# Mutating a minibinder against a Streptomyces cupin protein

The target was a cupin domain-containing protein from an unclassified Streptomyces, possibly just one domain of it.

Target sequence: MAPAPPGVRTAPLERHDAVPEPATTTTPAPDLAPGPAPSPRTAAPETPSLEGWSIVHVDDSVPWIPWGSDGKARARLTARADGYLMALVEAEPGYVTDPHTHAHTEFLYVIEGDCVNQGVPMTTGDVFAAAAGSRHSHFEALTPVRYLSVFKLPQDREDG

Starting binder: MTKEERMKFKDKRIKKLLKKLAKKDKKKAKKYAKEMNEAKKNGDVQKLFEIMVMILEELYYVQ

A model of the two together, with the target as the first chain:
Amino acid sequence: MAPAPPGVRTAPLERHDAVPEPATTTTPAPDLAPGPAPSPRTAAPETPSLEGWSIVHVDDSVPWIPWGSDGKARARLTARADGYLMALVEAEPGYVTDPHTHAHTEFLYVIEGDCVNQGVPMTTGDVFAAAAGSRHSHFEALTPVRYLSVFKLPQDREDG
Amino acid sequence: MTKEERMKFKDKRIKKLLKKLAKKDKKKAKKYAKEMNEAKKNGDVQKLFEIMVMILEELYYVQ
Repeated sequence: MAPAPPGVRTAPLERHDAVPEPATTTTPAPDLAPGPAPSPRTAAPETPSLEGWSIVHVDDSVPWIPWGSDGKARARLTARADGYLMALVEAEPGYVTDPHTHAHTEFLYVIEGDCVNQGVPMTTGDVFAAAAGSRHSHFEALTPVRYLSVFKLPQDREDG
Repeated sequence: MTKEERMKFKDKRIKKLLKKLAKKDKKKAKKYAKEMNEAKKNGDVQKLFEIMVMILEELYYVQ
């Protein structure tokens, strides 16, 4: 039934060392001292620039908005740069997108679930890229689907 | 849903959002209202969707 080798087996274990024990007169440094201190104890490494970055922790503070026209999908708008947006979409079975022509390339990654896109079945892990000018006539969720859509909104020439 | 039902749904939603935006930025609210009316005249459901997303960005992501 269940094996009952009690105790250690294996190894262990006690492997004599994860690191060779130094032959020194001192005890191992207590706590292996924080080796080089984290940045604050020496000249700090340069802080990376976040200019131009959009980093979003997706949590309850990111609101859901309705998606599509049939009441069967919702989205969170997350990261953005250069007019592109990353929308995290959750769709119920039977969700169908509005037909449209892509003003800009759209990328989509199926995080989980099954859908049919332009007559092509897609499942967890599948992706598409739809070039600007292409027609998106059918996207339908067959199961609950979560997907990431990256697309660009039209941008006025009067920035700001 | 028919195209007209989709247009009506988005129109109703966008009008509510525009009221909120006007309290924050009246100039942008007037701009989007004009764009919404043009999209309605053209029967452009996708443009209405894009307008709705842009208004939501102004309300929740721009200070």

All structures and changes in binding described here were predicted by computer, not measured in the lab.

## Arg6Ile/Tyr61Leu

The first step made Arg6Ile in the binder's first helix and Tyr61Leu in its tail, and the predicted effect was negative. A charged side chain and an aromatic one both became aliphatic. The model could not place either design reliably on the target, so there were no contacts to explain the difference. The starting design remained the running best.

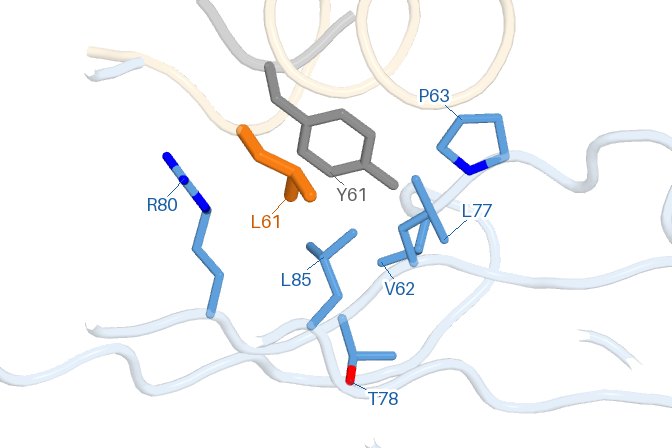
Tyr61Leu near target Val62, Pro63 and Leu77, with the old side chain in gray, the new one in orange and target residues in blue. The close-ups each come from a single predicted structure, whose polar contacts are dashed; the description keeps to bonds found in a majority of the models.

## Arg13Leu/Glu50Thr

With Arg13Leu in helix 1 and Glu50Thr in helix 3, the design was far more likely to bind, by the model, and became the running best. It now had a well-defined position, with Leu13 against target Pro66 and Thr50 against target Leu153. Both partners are nonpolar, so removing charges probably made them easier to cover, although this step could not separate the two contributions.

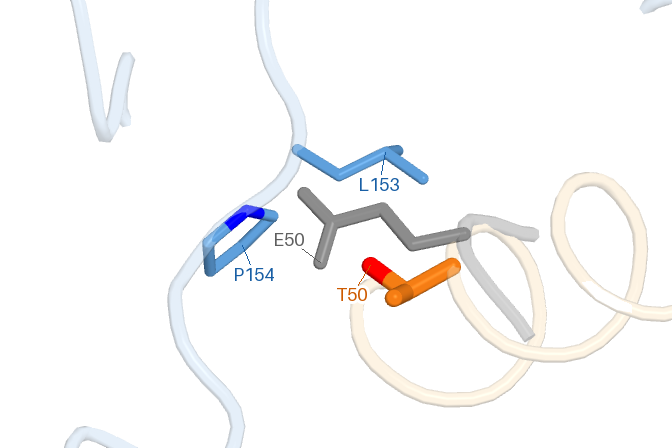
Glu50Thr beside target Leu153 and Pro154.

## Phe9Trp/Gln46Met/Lys47Leu

Phe9Trp in helix 1, together with Gln46Met/Lys47Leu in helix 3, scored below the running best. The binder shifted: where Phe9 had covered target Gly68, Ser69 and Gly71, the larger tryptophan met Pro66 and Gly71. Met46 still touched target His100 but lacked glutamine's hydrogen bond to the Thr101 backbone. Either change could have been costly, while position 47 had no lasting partner before or after.

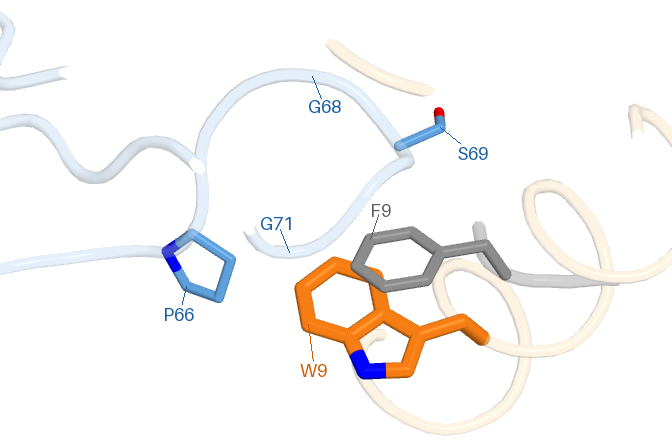
Phe9Trp with target Pro66, Gly68, Ser69 and Gly71.

## Gln46Tyr/Thr50Leu

Next came Gln46Tyr/Thr50Leu, both in helix 3, and the predicted effect was about neutral. Tyr46 lay against target Asp98 and His100, giving up the bond to Thr101, and position 50 moved from target Leu153 to Pro154. Helix 1 lost some contacts, including Lys10's hydrogen bond to target Ser69. Gains and losses may have cancelled, and the running best stood.

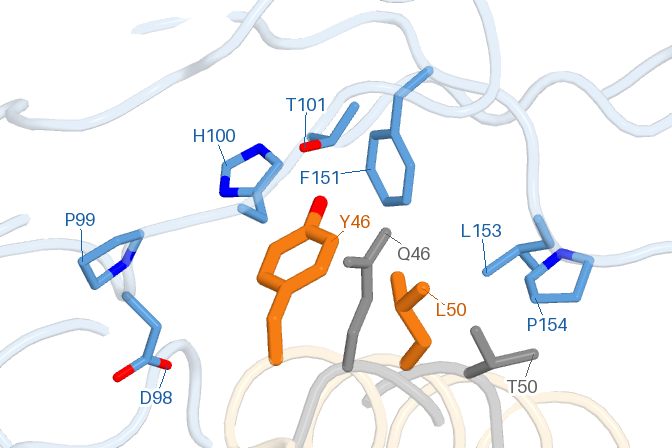
Gln46Tyr/Thr50Leu with target Asp98, His100, Leu153 and Pro154.

## Phe9Tyr/Gln46Tyr/Met52Ser

Phe9Tyr/Gln46Tyr/Met52Ser, spanning helices 1 and 3, was predicted to stabilize the complex, and all three mutations were carried forward. Tyr9 rested on target Ser69 and Gly71, Tyr46 covered target Asp98 and His100, and Ser52 gave up methionine's contact with target Trp67.

Meanwhile, the binder's unchanged Arg6 gained a salt bridge to target Asp70 and a hydrogen bond to the Val96 backbone. Tyrosine offers a flat ring with a polar tip, which plausibly suited these polar loops, but the benefit could also have come through a better-seated arginine.

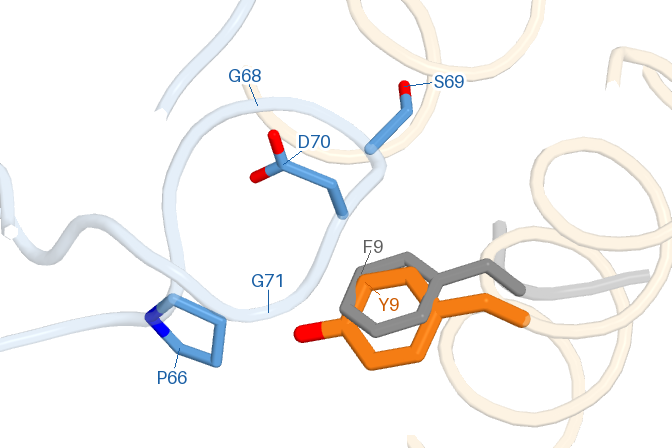
Phe9Tyr by the target loop containing Ser69, Asp70 and Gly71.

## Arg6Gln/Phe49His

Arg6Gln in helix 1 and Phe49His in helix 3 were expected to give a much weaker binder. Arg6 had linked two target carboxylates, Asp70 and Asp98, whereas neutral glutamine reached only Ser69. His49 stayed on target Trp67 and Gly68. Each new residue made a hydrogen bond to the target backbone, but these apparently did not make up for the lost salt bridges and the less hydrophobic ring.

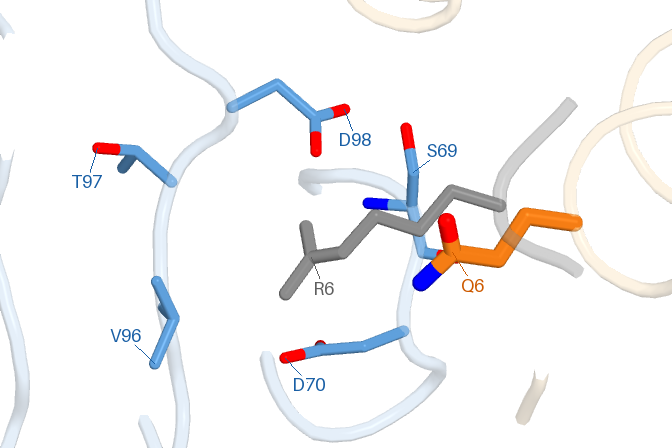
Arg6Gln among target Ser69, Asp70, Val96 and Asp98.

## Val45Thr/Phe49Tyr/Leu56Ala

Three mutations along helix 3, Val45Thr/Phe49Tyr/Leu56Ala, left the design less likely to bind, by the model. Thr45 still met target Asp98 and Ala56 still met target Ile65, while Tyr49 kept target Trp67 but lost Gly68. Two added hydroxyls and a shortened side chain made this face less hydrophobic, which may have loosened its packing.

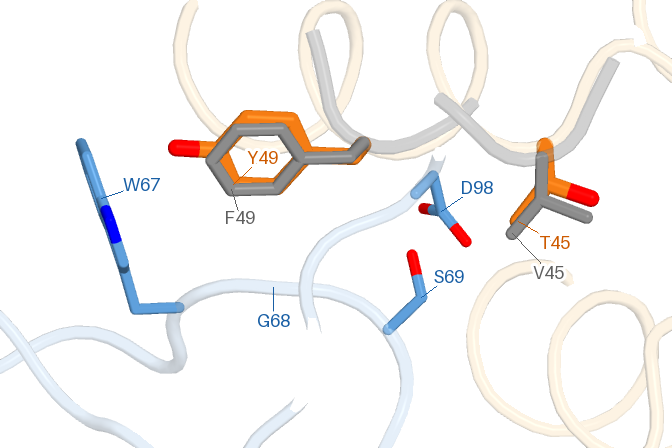
Phe49Tyr and Val45Thr with target Trp67, Gly68 and Asp98.

## Arg6Leu/Tyr46Leu

Arg6Leu/Tyr46Leu put leucines into helices 1 and 3, and scored far below the running best. The model no longer settled on a binding position. Both original residues had contacted target Asp98, with the arginine also reaching Asp70 and the tyrosine His100. Leucine has neither a charge nor a polar group, so it was probably a poor match for this patch.

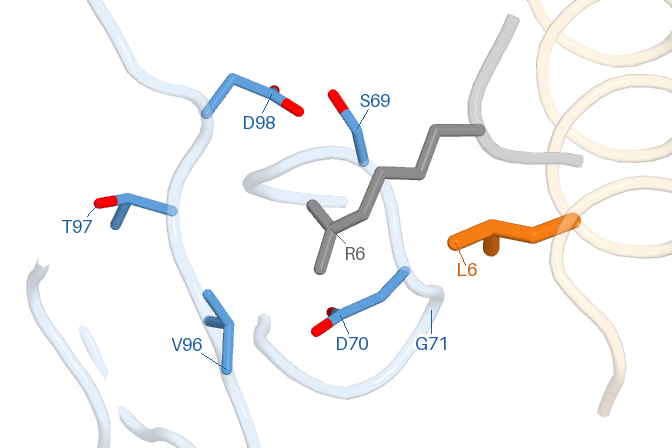
Arg6Leu, laid onto the earlier design's pose, near target Asp70, Val96 and Asp98.

## Lys10Asp/Leu56Met

For Lys10Asp in helix 1 and Leu56Met in helix 3, the predicted effect was strongly negative. Asp10 stayed against target Ser69 but lost lysine's hydrogen bond to the Gly68 backbone. Met56 kept target Ile65 and added Pro66. One plausible cost was bringing a negative charge to a target loop that already carried Asp70, though the methionine could not be ruled out.

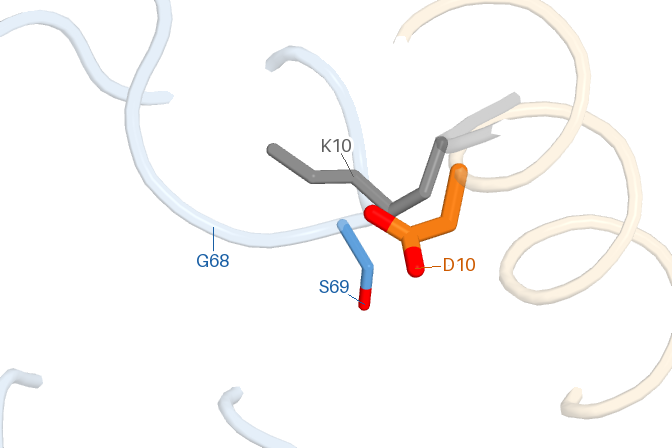
Lys10Asp next to target Gly68 and Ser69.

## Val45Met/Tyr46Phe/Val53Tyr

Val45Met/Tyr46Phe/Val53Tyr, all in helix 3, was predicted to destabilize the complex greatly. Met45 remained on target Asp98, while Phe46, lacking the hydroxyl, lost that residue and kept only His100. Val53 had sat against target Trp67 and Leu153; tyrosine left Trp67 and extended to Leu77 and Leu85. Reaching more residues need not mean fitting better, and the ring may have been too bulky here.

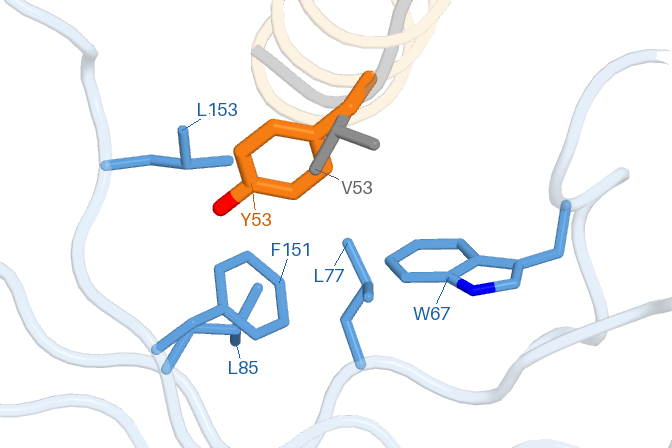
Val53Tyr among target Trp67, Leu77, Leu85 and Leu153.

## Leu13Arg/Phe49Tyr

Leu13Arg in helix 1, paired with Phe49Tyr in helix 3, made binding far less likely, by the model. Leu13 had covered target Pro66, and Phe49 target Trp67 and Gly68, but now no dependable complex emerged. Since an earlier variant with Tyr49 had stayed docked, suspicion fell mainly on placing a charged arginine against the proline ring.

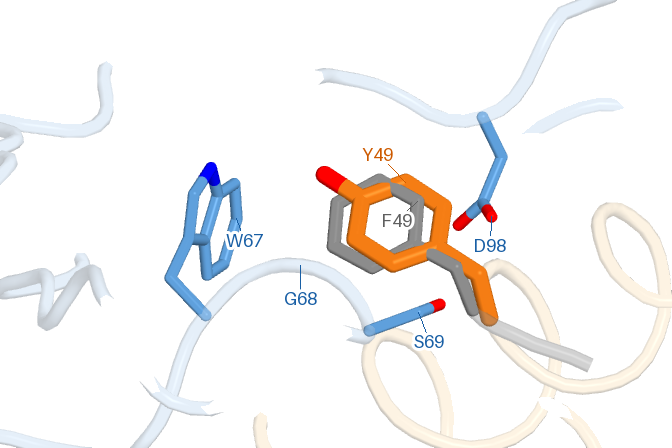
Phe49Tyr with target Trp67, Gly68, Ser69 and Asp98.

## Leu13Lys/Tyr46Ala

The Leu13Lys/Tyr46Ala variant was expected to be a far weaker binder. Its placement on the target became uncertain too. In helix 1, a charge again replaced the leucine facing target Pro66, and in helix 3, alanine removed the ring that had covered target Asp98 and His100. The step probably weakened two separate footholds at once.

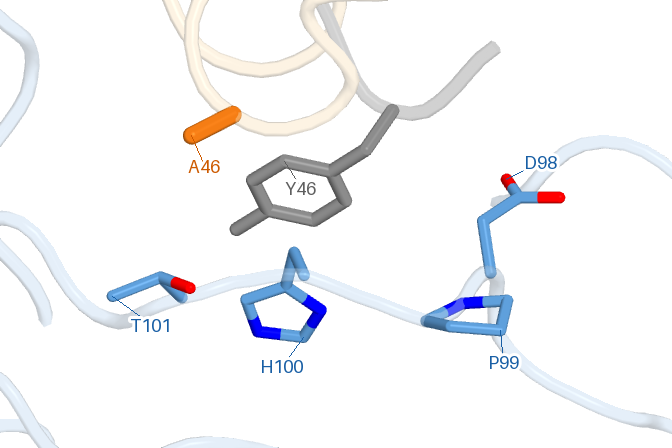
Tyr46Ala, laid onto the earlier design's pose, beside target Asp98, Pro99 and His100.

## Lys31Tyr/Glu35Asn/Thr50Lys

Lys31Tyr/Glu35Asn in helix 2, with Thr50Lys in helix 3, scored about level with the running best and was not kept. Tyr31 only grazed the target's tail, losing lysine's salt bridge to Asp156, but Asn35 removed a negative charge from beside that same aspartate. An attraction and a repulsion may thus have disappeared together. Lys50 lay against target Pro154, suggesting that this position could accept quite different side chains.

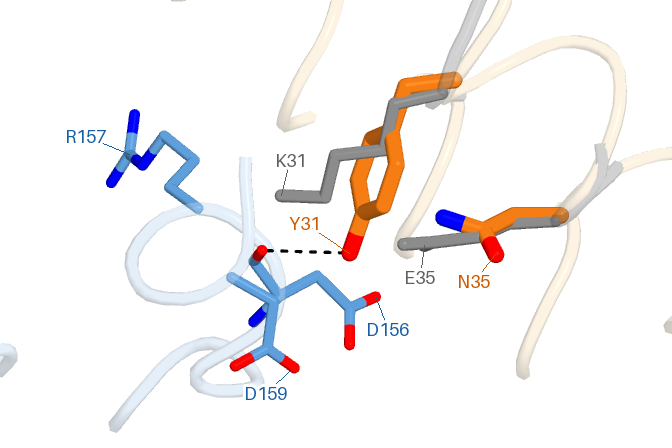
Lys31Tyr/Glu35Asn near target Asp156, Arg157 and Asp159.

## Met1Arg/Tyr60Phe

Met1Arg at the binder's N-terminus and Tyr60Phe at the end of helix 3 had a negative predicted effect. Arg1 touched target Asp70, as methionine had, without forming a salt bridge. Phe60 kept target Pro63 and added Ala2, while the binder's Glu57 lost its packing against target Arg80. These small differences did not clearly explain the result.

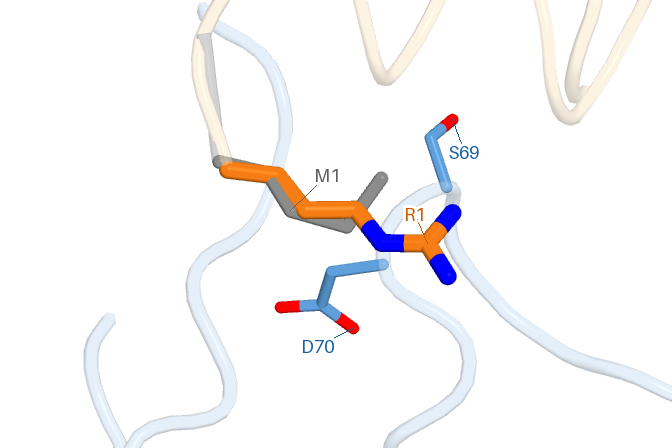
Met1Arg beside target Ser69 and Asp70.

## Arg6Leu/Lys31Glu

Arg6Leu in helix 1 and Lys31Glu in helix 2 were predicted to destabilize the complex severely. Together they removed the salt bridges to target Asp70, Asp98 and Asp156. Leu6 merely leaned on Asp98, Glu31 found no regular partner, and the binder shifted, losing Lys10's bond to target Gly68. This acidic surface seemed to favor positive charge opposite it.

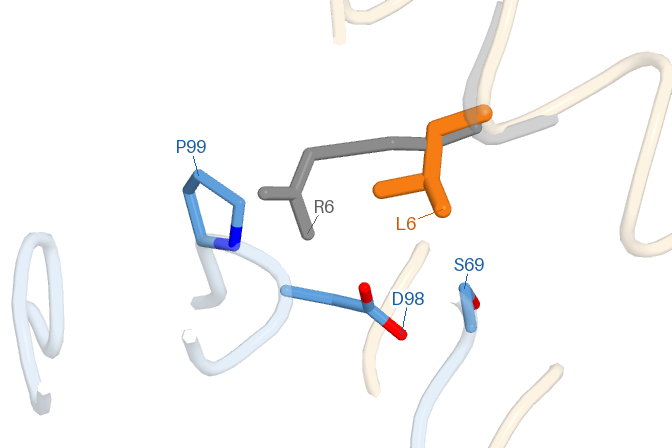
Arg6Leu, with the old binder laid onto the new pose, near target Ser69, Asp98 and Pro99.

## Met1Tyr/Tyr46Lys

With Met1Tyr at the N-terminus and Tyr46Lys in helix 3, the design scored far below the running best. Met1 had touched target Asp70, and Tyr46 target Asp98 and His100, but the variant could not be docked with any certainty. Lysine might have seemed a natural partner for Asp98, yet charge perhaps could not replace the ring's broad surface. The terminal mutation may also have contributed.

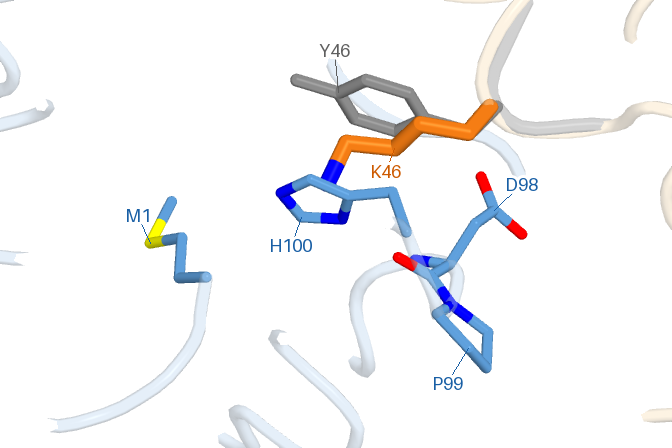
Tyr46Lys, laid onto the earlier design's pose, by target Asp98, Pro99 and His100.

## Lys10Asn/Asn42Asp/Leu56Ile

Lys10Asn/Asn42Asp/Leu56Ile changed one residue in each helix and was expected to give a much weaker binder. The binder moved: Asn10 met target Pro66 instead of Gly68 and Ser69, and Ile56 touched target Pro63 and Leu77 as well as Ile65. Arg6 lost its bond to target Val96 and approached the like-charged Lys72. Asp42 had no persistent contact, so any effect was presumably indirect, perhaps through making the binder less positive.

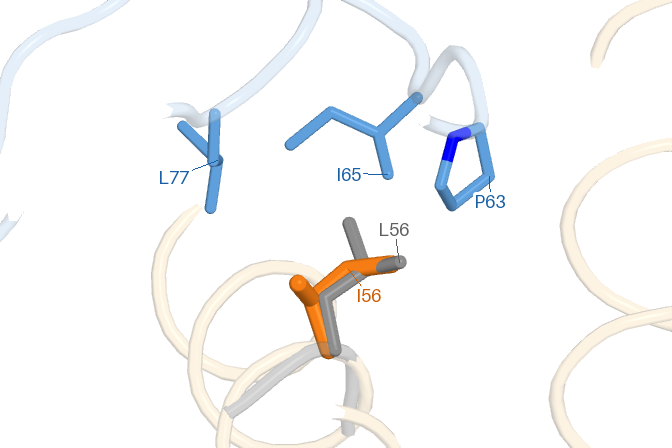
Leu56Ile, with the old binder laid onto the new pose, among target Pro63, Ile65 and Leu77.

## Thr50Leu/Glu57Met

Thr50Leu/Glu57Met, both in helix 3, scored above the running best and took its place. Thr50 had only brushed target Leu153, whereas Leu50 settled on target Pro154, joined by the binder's Met54. Met57 gave up glutamate's salt bridge to target Arg80 and its contact with Leu85, but stayed against Arg80 and reached Leu77 and Leu153.

A flexible nonpolar chain plausibly suited these leucines better than a carboxylate did. Thr50Leu had earlier been part of a neutral step, which hinted at Met57 as the larger contributor without proving it.

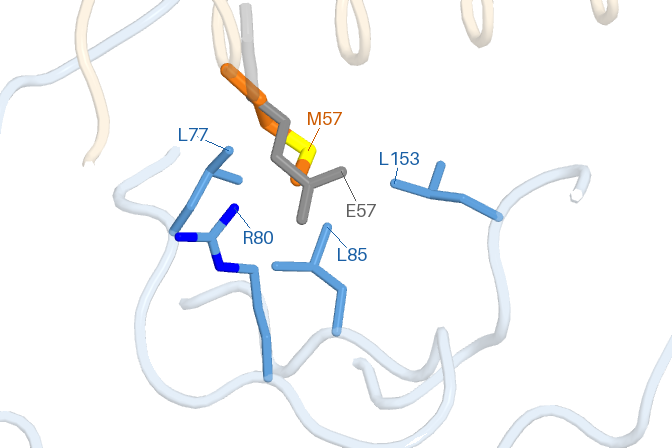
Glu57Met among target Leu77, Arg80, Leu85 and Leu153.

## Lys10Asn/Leu56Ile

Lys10Asn in helix 1 and Leu56Ile in helix 3 left the design about as likely to bind, by the model, and were not adopted. Asn10 hydrogen-bonded to target Ser69 in place of Gly68, and Ile56 stayed on target Ile65, although the binder's Tyr61 lost its bonds to the target backbone. The contrast with Lys10Asn/Asn42Asp/Leu56Ile pointed to Asp42 as the earlier problem, with the caution that the running best had changed in between.

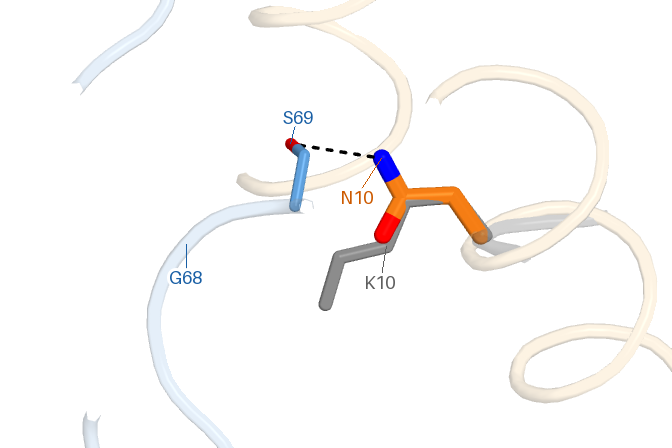
Lys10Asn next to target Gly68 and Ser69.

## Phe9Tyr/Arg13Leu/Gln46Tyr/Glu50Leu/Met52Ser/Glu57Met

The best design overall carried these six mutations and was expected to be a far stronger binder than the start, with a confidently modelled interface.

Final binder: MTKEERMKYKDKLIKKLLKKLAKKDKKKAKKYAKEMNEAKKNGDVYKLFLISVMILMELYYVQ

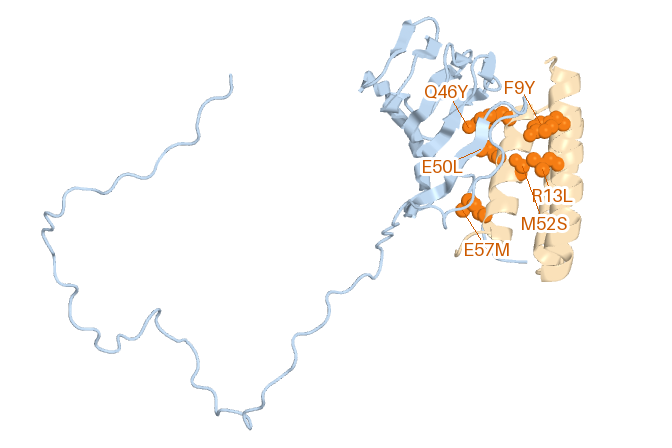
The whole final complex, with the target in pale blue, the binder in pale orange and the side chains that differ from the start as orange spheres.

## What the predictions favored

Helices 1 and 3 carried most of the interface, and because mutations always came in groups, the preferences at single positions remained inferences. On helix 1, the predictions favored Arg6 between target Asp70 and Asp98, a tyrosine or phenylalanine at position 9 over target Ser69 and Gly71, a hydrogen-bond donor at position 10, and nonpolar Leu13 on target Pro66.

On helix 3, they favored Tyr46 against target Asp98 and His100, followed by a hydrophobic face: Phe49 and compact Val53 on target Trp67, leucine or isoleucine at position 56 on target Ile65, and Met57 beside target Leu77 and Leu153. Binder position 50 was more forgiving, accepting threonine, leucine or lysine.

The changes to avoid, by the model, were replacing Arg6, putting a positive charge at position 13, exchanging Tyr46 for a nonpolar residue or lysine, crowding position 53, and adding negative charge to a binder that faced so many target aspartates.